# Substitution notes: a minibinder against bacterial ribosomal protein bS16

Target, small ribosomal subunit protein bS16: MAVRIRLARIGGKKQPSYRIIVTDSENINLSNHLEQIGFYNPRAEKDNIKIDLAKYDNWIKKGAKPTETVATLIKALRRANPPA
Starting binder, 94 residues: EEAFEDLLAEIARLEGYSDEEFIISLVLAVEIIEIEEVDDEEEAEQLFNIILALVEARIRAAEDEEMREEFRRRRRRVRRRRRRIKRRIRRRRQ

Backbone model:
Amino acid sequence: MAVRIRLARIGGKKQPSYRIIVTDSENINLSNHLEQIGFYNPRAEKDNIKIDLAKYDNWIKKGAKPTETVATLIKALRRANPPA
Amino acid sequence: EEAFEDLLAEIARLEGYSDEEFIISLVLAVEIIEIEEVDDEEEAEQLFNIILALVEARIRAAEDEEMREEFRRRRRRVRRRRRRIKRRIRRRRQ
Repeated sequence: MAVRIRLARIGGKKQPSYRIIVTDSENINLSNHLEQIGFYNPRAEKDNIKIDLAKYDNWIKKGAKPTETVATLIKALRRANPPA
Repeated sequence: EEAFEDLLAEIARLEGYSDEEFIISLVLAVEIIEIEEVDDEEEAEQLFNIILALVEARIRAAEDEEMREEFRRRRRRVRRRRRRIKRRIRRRRQ
């Protein structure tokens, strides 16, 4: 079983909305994911992306593998909002 | 079709972003082109041509070598994704 953290489209075709989800790579049906840890809304002018970094770190500790896109997003978000 | 227009508008806004915002939004835009499975080769080429032009401008404007190399790395990844997406489109048309 391979657990991935990836960006996925949800909702209808008329209003695109994206989420950062944790999923089992054996499950092709993305609506049956293990957990949602963030979202991205390209139509929003502010707060258009949010990722729960604590949940992300916990899944990484459990052996989850992020896609290149998610890994880059996490790195950039941490740089913009350094931990105290 | 609606995804294309939304992507084009988002890509147009990248020019005014800080370097950090640019990288975040660039990575998202490229991934969304792939997720939306843009199936028109001309539309995909147009989106990628604009993206690459914006990345080239950042390479030329970069103030230090570390940032310049980061944008060069982004350019390589964008070119790789463009090639993959165009191959996918051509295979579907067969």

The target is bS16, a protein of the small subunit of the bacterial ribosome. The site combined two kinds of surface. One was apolar and aromatic: target L7, Y18, Y40 and I49 on strands, with L73, A76 and L77 on a helix. The other was charged and polar: target R9 on a strand, R43 in a loop, and E68, T69, T72 and R79 on helices.

The starting binder met this site mainly with its second helix. Binder I24 sat against target A76 and L77, V27 against T69, T72 and L73, and L28 against Y40, I49 and L73. Further along, I32 rested on Y18 and Y40, and I35 on L7 and Y18. Acidic residues edged this greasy strip: E20 formed a salt bridge with target R79, E31 hydrogen-bonded to T69, and E36 paired with R9 and hydrogen-bonded to Y18. Outside that helix, binder D6 (helix 1) formed a salt bridge with R43, and R77 (helix 4) formed one with E68.

Every structure and binding effect below was computed, not measured; plausible as they may be, they remain predictions. Each candidate was compared with the best design so far, called the baseline.

1. Candidate 1 carried D6->M, E10->D and E36->R. It ranked lower than the baseline, which was kept. In the baseline, D6 held its salt bridge to target R43, E10 (helix 1) made slight contact with Y40 and P42, and E36 paired with R9 and hydrogen-bonded to Y18. The model found no reliable placement for any of the three new side chains. A likely reason is charge: methionine cannot pair with R43, and an arginine at 36 would face the like-charged R9. The three effects cannot be separated.

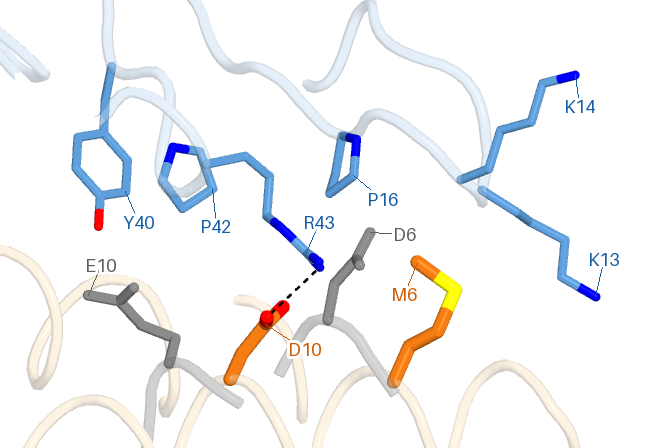
Close-up of D6->M and E10->D, with the old side chains in gray, the new ones in orange, and target residues K13, K14, P16, Y40, P42 and R43 in blue. The close-ups each come from a single predicted structure, whose polar contacts are dashed; the text goes by what most predictions agree on, which may be fewer bonds.

2. Candidate 2 combined E36->D with R74->S. The modelled interaction was essentially unchanged, and the baseline stayed. The shorter acid at 36 lost its lasting contact with target R9 and Y18, but the neighbouring binder E37 took up both a salt bridge with R9 and a hydrogen bond to Y18. On helix 4, R74 had only grazed T72, and S74 made no lasting contact. Binder L28 gained contact with target L7 while I35 lost it. The substitute pairing by E37 may explain why so little changed.

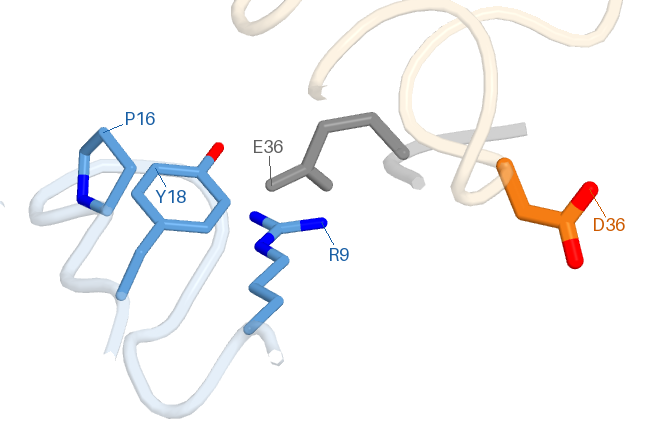
Close-up of E36->D, with target residues R9, P16 and Y18.

3. Candidate 3 paired D6->K with I32->M. By the model it was less likely to bind, so neither substitution was carried forward. D6 had bridged to target R43, and I32, in the middle of helix 2, had rested on the rings of Y18 and Y40. Neither new residue was placed reliably. Lysine brings a positive charge toward the positive R43, which is probably unfavourable. Whether methionine at 32 also cost something cannot be told from this pair.

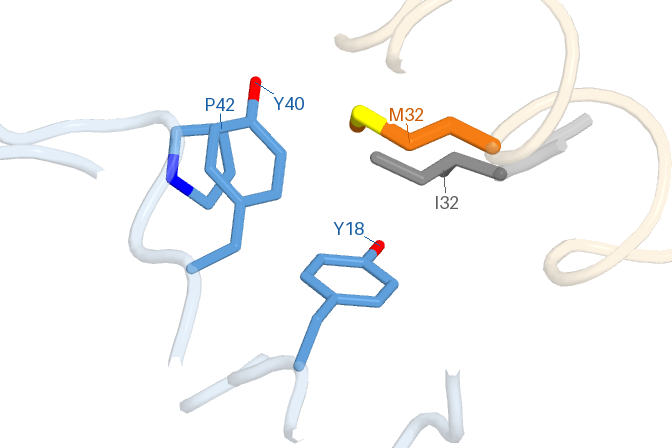
Close-up of I32->M, with target residues Y18, Y40 and P42.

4. Candidate 4 made one substitution on helix 4, V78->A. It was expected to hurt binding, and the baseline was retained. V78 had no lasting contact with the target, and the alanine was not placed with confidence. The interface therefore does not explain the drop. Loss of apolar bulk within the binder itself is one possibility, but nothing in the contacts tests it.

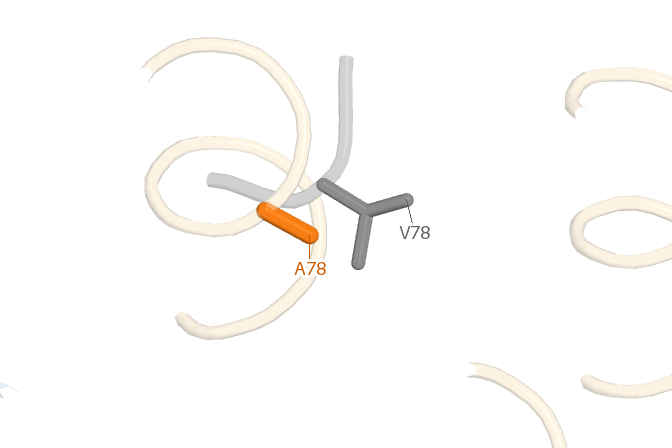
Close-up of V78->A, with the variant laid onto the earlier design's pose and no target residue close enough to be drawn.

5. Candidate 5 joined E20->D and S25->Q, both on helix 2. The pair was predicted to stabilize the complex by a large margin, and it became the new baseline. D20 kept the salt bridge to target R79 and also lay against that side chain. S25 had made no lasting contact, whereas Q25 hydrogen-bonded to N48 in a target loop. Binder I35 additionally gained contact with R9. Glutamine's longer polar side chain plausibly suits the polar N48, though the gain belongs to the pair and cannot be divided.

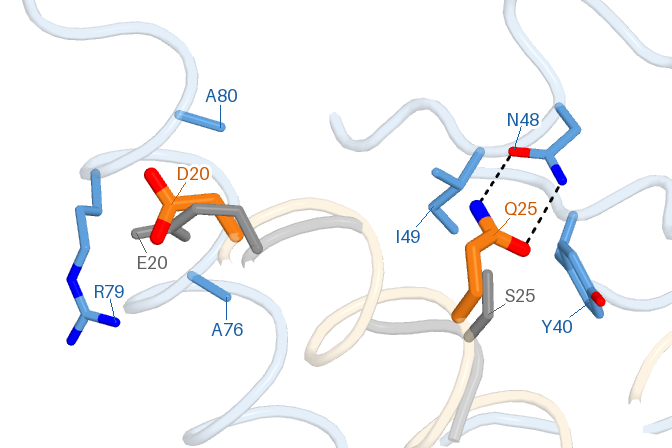
Close-up of E20->D and S25->Q, with target residues Y40, N48, I49, A76, R79 and A80.

6. Candidate 6 tested E36->Y alone. The modelled interaction became far weaker, and E36 was kept. This residue, near the end of helix 2, had paired with target R9 and hydrogen-bonded to Y18; the tyrosine had no dependable placement. Tyrosine carries no negative charge to answer R9, which is the simplest reading of the loss. As a single substitution, it ties the penalty directly to this position.

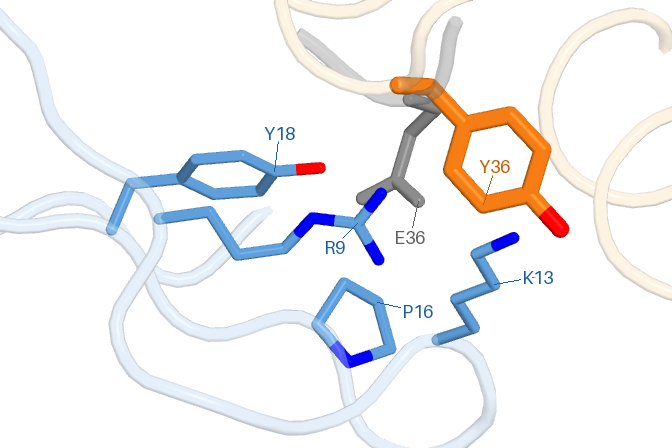
Close-up of E36->Y, with target residues R9, K13, P16 and Y18.

7. Candidate 7 changed the recently introduced glutamine, Q25->L. It ranked lower, and Q25 stayed in the baseline. The hydrogen bond to target N48 disappeared. In exchange, L25 rested against Y40, I24 reached I49, and L28 reached target L7. The model thus showed more apolar contact yet a poorer prediction. Leaving the polar N48 without its partner probably cost more than the added contacts returned.

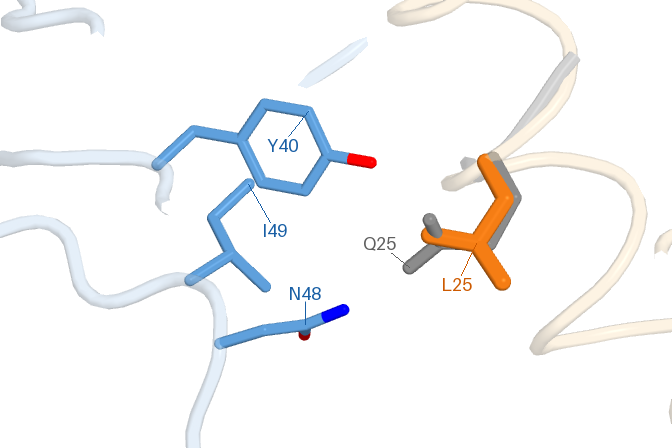
Close-up of Q25->L, with target residues Y40, N48 and I49.

8. Candidate 8 trimmed a helix 2 side chain, I35->A. This was predicted to destabilize the complex severely, and the baseline did not move. I35 had lain against target L7, R9 and Y18, bridging apolar, charged and aromatic neighbours. The alanine was not confidently placed. Its much smaller side chain can cover less of that surface, which fits a large loss from a single substitution.

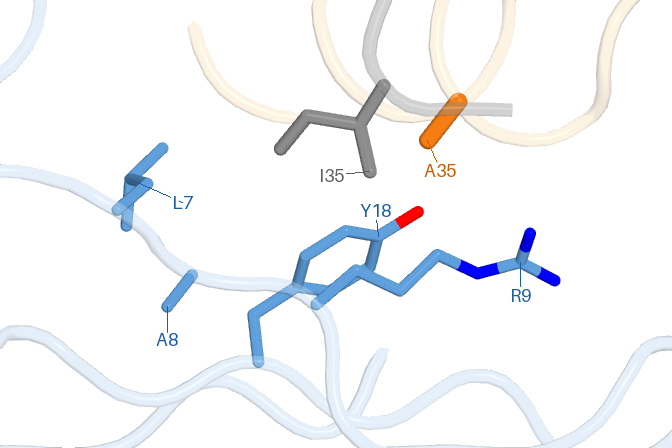
Close-up of I35->A, with target residues L7, A8, R9 and Y18.

9. Candidate 9 exchanged one basic residue for another on helix 4, R74->K. It ranked higher and was adopted as the baseline. The direct contact hardly differed: arginine and lysine alike made only a light touch on target T72. The changes lay nearby. Binder R77 gained a hydrogen bond to T69 and R81 a salt bridge with E68, while D20 lost contact with R79, V27 with T69, and R77 its close packing against E68. Lysine keeps the positive charge with a slimmer end, which may have let its neighbours resettle, but the mixed contacts do not prove it.

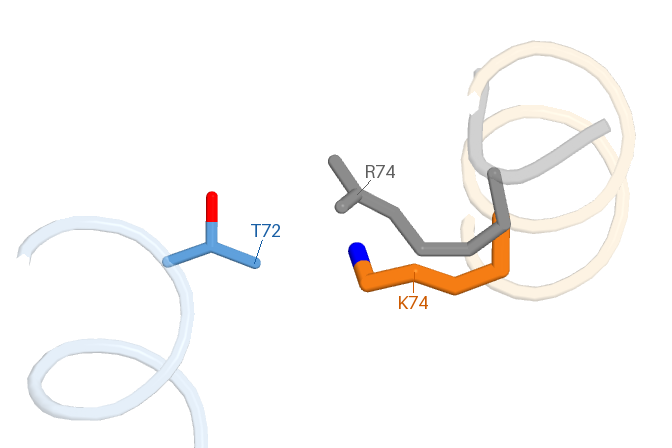
Close-up of R74->K, with target residue T72.

10. Candidate 10 replaced two helix 4 arginines, R77->S and R80->N. By the model it was much less likely to bind, and both arginines were retained. R77 had formed a salt bridge with target E68 and a hydrogen bond to T69; S77 only brushed E68. R80 had also bridged to E68, and N80 made no lasting contact. The R81 bridge to E68 vanished as well. Renewed contacts from D20 to R79 and from V27 to T69 did not make up for this. Losing positive charge around the acidic E68 is the likely cause, with the share of each substitution unknown.

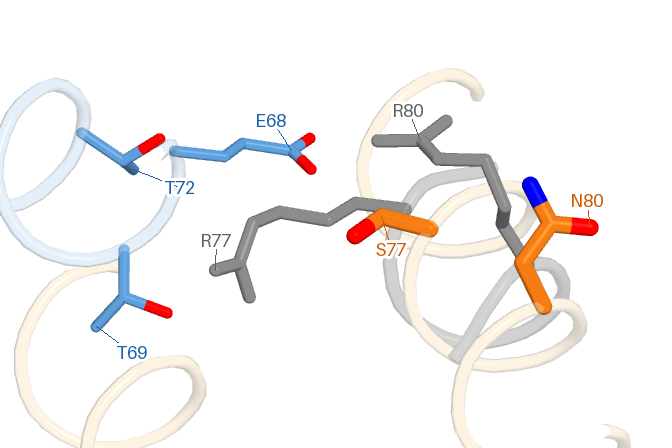
Close-up of R77->S and R80->N, with target residues E68, T69 and T72.

11. Candidate 11 carried E36->R, M67->T and R81->F. The complex was predicted to be strongly destabilized, and nothing was carried forward. E36 had paired with target R9 and hydrogen-bonded to Y18. On helix 4, M67 had touched R79 lightly, and R81 had held E68 by a salt bridge and T69 by a hydrogen bond. None of the replacements was placed reliably. Two of them removed or reversed a charge that had matched the target, a plausible source of the loss, although the three cannot be ranked against one another.

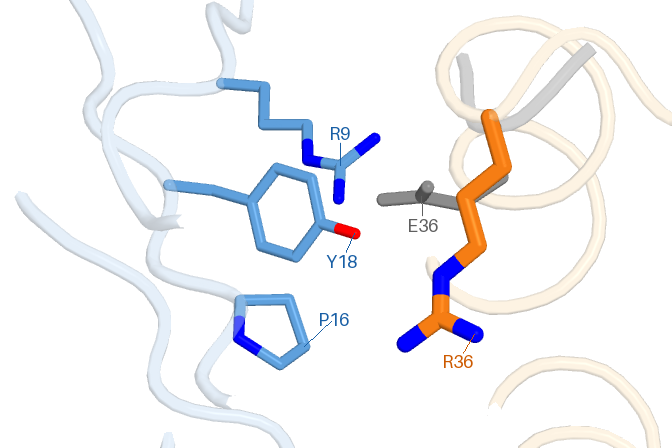
Close-up of E36->R, with target residues R9, P16 and Y18.

12. Candidate 12 put D20->E together with R77->E. It ranked far lower, leaving the baseline as it was. Position 20 looked much the same, with aspartate and glutamate both resting on target A80. At 77, the salt bridge to E68 and hydrogen bond to T69 gave way to a glutamate pressed against the equally negative E68. The R81 bridge to E68 was lost too, while V27 regained T69. Repulsion between the two acids is the likeliest reason, but the pair was never split.

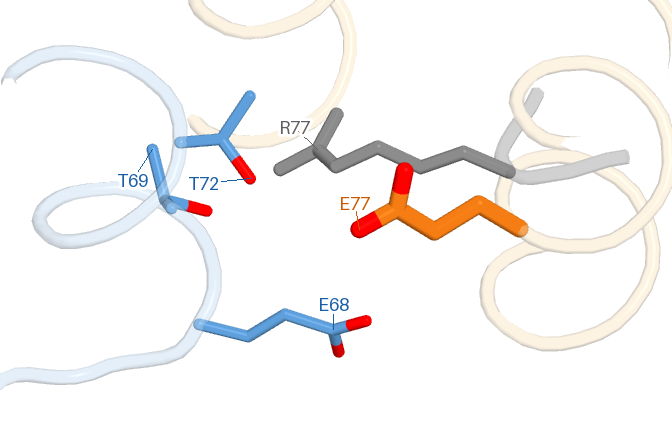
Close-up of R77->E, with target residues E68, T69 and T72.

13. Candidate 13 reversed a charge on helix 4, E70->R. The prediction was practically level with the baseline, which was kept. E70 had no lasting contact with the target. R70 lay against target R79, placing two positive charges near each other. Contact between the side chains may have offset the repulsion, though the model gives no direct evidence for that balance.

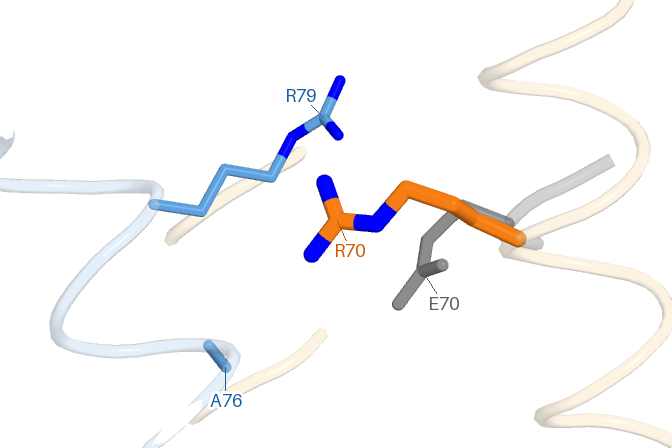
Close-up of E70->R, with target residues A76 and R79.

14. Candidate 14 united E10->Q, V27->I and V38->L. It was expected to help binding, and all three entered the baseline. Q10 kept the hydrogen bond to target Y40 that E10 had been making. On helix 2, I27 held T72 and added L73, in keeping with its larger apolar side chain. V38, in a loop, had no lasting contact before or after its change to leucine. Elsewhere, binder Y17 gained a hydrogen bond to the backbone of E45, and R77 settled against E68. The improvement belongs to the set, not to any one member.

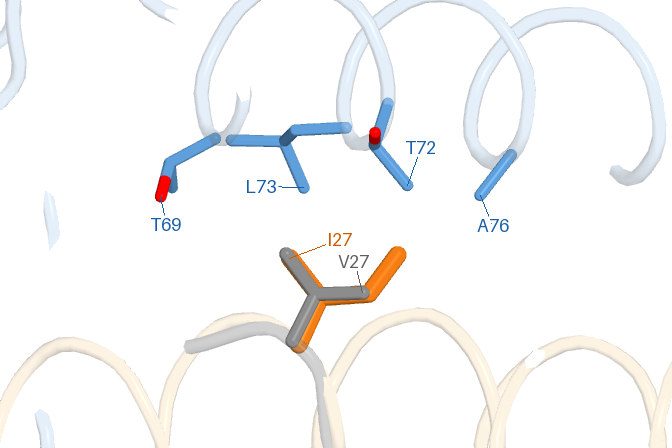
Close-up of V27->I, with target residues T69, T72, L73 and A76.

15. Candidate 15 cut back a helix 2 side chain, I24->A. The modelled interaction weakened greatly, and I24 remained. The isoleucine had covered target A76 and L77; the alanine kept only L77. Nearby residues partly compensated, with I23 reaching A76, I27 reaching T69 and D20 reaching R79, but the Y17 hydrogen bond to the E45 backbone was lost. The smaller side chain probably leaves apolar surface poorly covered.

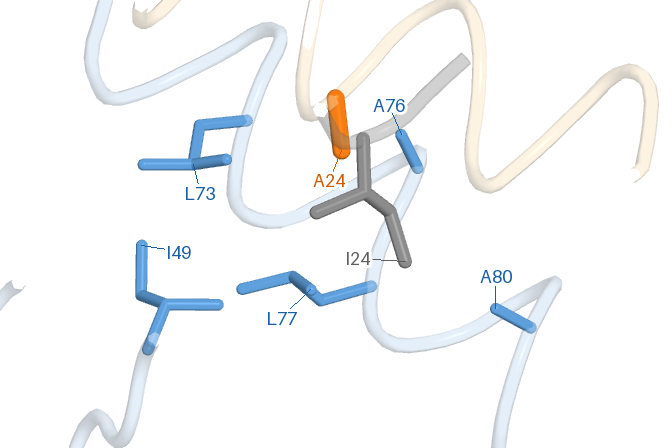
Close-up of I24->A, with target residues I49, L73, A76, L77 and A80.

16. Candidate 16 shortened an acid in the loop after helix 2, E37->D. No meaningful change was predicted, and the baseline was left alone. Neither residue made lasting contact with the target, and both carry the same negative charge. A neutral result is therefore unsurprising.

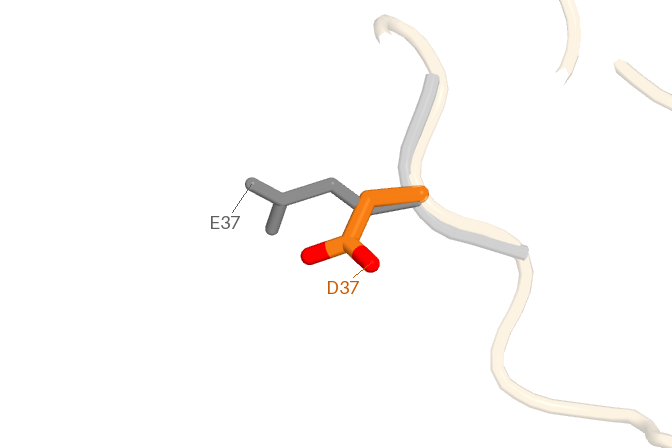
Close-up of E37->D, with no target residue close enough to be drawn.

17. Candidate 17 reversed a charge on helix 1, R13->D. It was expected to hurt, and R13 was kept. The arginine had hydrogen-bonded to the backbone of target P42 and lain against the acidic E45. D13 made no lasting contact, and the Y17 hydrogen bond to the E45 backbone went as well. An acid is a poor neighbour for E45, and aspartate is also too short to replace arginine's reach.

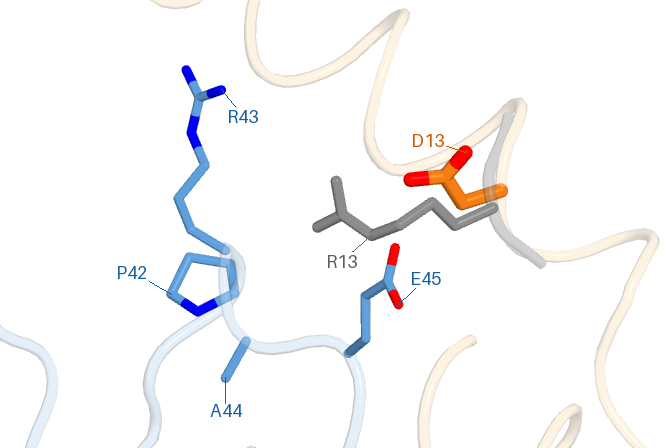
Close-up of R13->D, with target residues P42, R43, A44 and E45.

18. Candidate 18 brought in D6->Q and A53->R. The model put it about even with the baseline, so neither was adopted. D6 had its salt bridge with target R43, while Q6 made only light contacts with P16, Y18, P42 and R43. Position 53, on helix 3, touched nothing lasting in either form. Glutamine's polar contacts may partly stand in for the lost charge pair, which here did not appear indispensable.

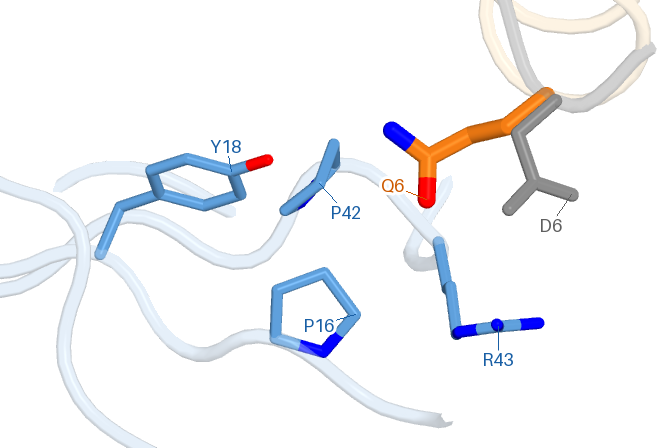
Close-up of D6->Q, with target residues P16, Y18, P42 and R43.

19. Candidate 19 grouped L7->R, E34->D and E70->R, all on the binder. Predicted binding barely shifted, and the baseline stood. L7 (helix 1) had no lasting target contact, and R7 just reached P42. Position 34 (helix 2) made none in either form. R70 again lay against the like-charged target R79, and binder I35 lost contact with Y18. The contacts offer no single explanation for the even result, but they agree with the earlier neutral outcome for E70->R.

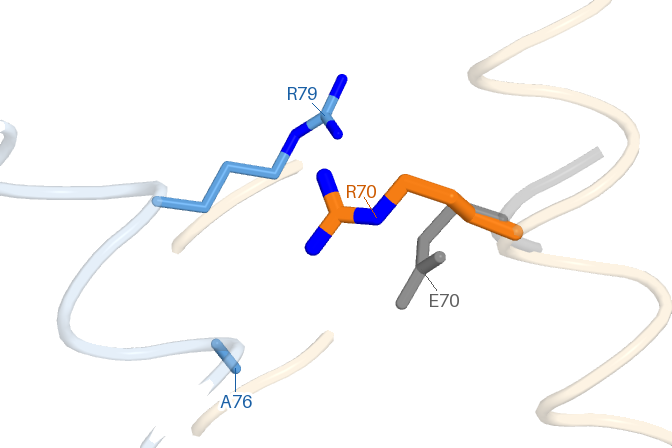
Close-up of E70->R, with target residues A76 and R79.

The best design overall was candidate 14. Relative to the starting binder it carries E10->Q, E20->D, S25->Q, V27->I, V38->L and R74->K, and it was predicted to bind far better than that start.

Final binder: EEAFEDLLAQIARLEGYSDDEFIIQLILAVEIIEIEELDDEEEAEQLFNIILALVEARIRAAEDEEMREEFRRKRRRVRRRRRRIKRRIRRRRQ

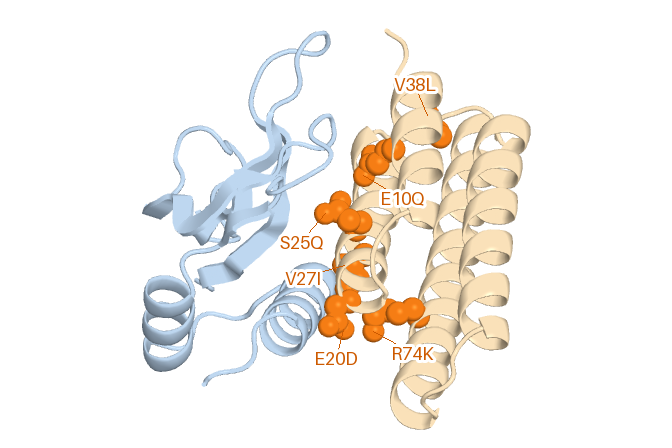
The whole final complex, with the target in pale blue, the binder in pale orange, and the side chains that differ from the start shown as orange spheres.

What this target wants from a binder, as far as the predictions go, is an apolar strip with matched charges around it. The strip belongs on helix 2. Binder I24 covers target A76 and L77, and I35 covers L7 and Y18; cutting either to alanine, alone, brought a large predicted loss, so both positions favor a bulky apolar side chain. I27, L28 and I32 extend the strip over T72, L73, Y40, I49 and Y18. Isoleucine at 27 came in with a helpful set, so its own value is unproven, as is the cost of methionine at 32.

Charge should answer charge. Position 36 favors an acid facing target R9 and Y18: tyrosine alone was strongly disfavored, arginine appeared only in losing sets, and aspartate was tolerated in a pair while E37 took over its contacts. Around target E68, the predictions favor keeping the arginines at 77, 80 and 81, since every set that removed any of them fell far behind, though none was tested singly. R13 suits the P42 backbone and acidic E45, and aspartate there was disfavored on its own. At position 6, facing R43, aspartate or glutamine looks acceptable, while lysine and methionine appeared only in weaker sets.

Polar spots deserve polar partners. Q25 answers N48, and leucine there was predicted to be worse despite more apolar contact. Q10 keeps a hydrogen bond to Y40. Lysine at 74 was favored over arginine by itself, for reasons the contacts only hint at.

Some positions appear forgiving: 37 and 70 when changed alone, and 7, 34 and 53 within neutral sets. Lack of target contact is still no guarantee of freedom, because V78->A was predicted to hurt without touching the target at all. The things to avoid are small side chains in the apolar strip, acids beside E68 or E45, and loss of the acid that faces R9.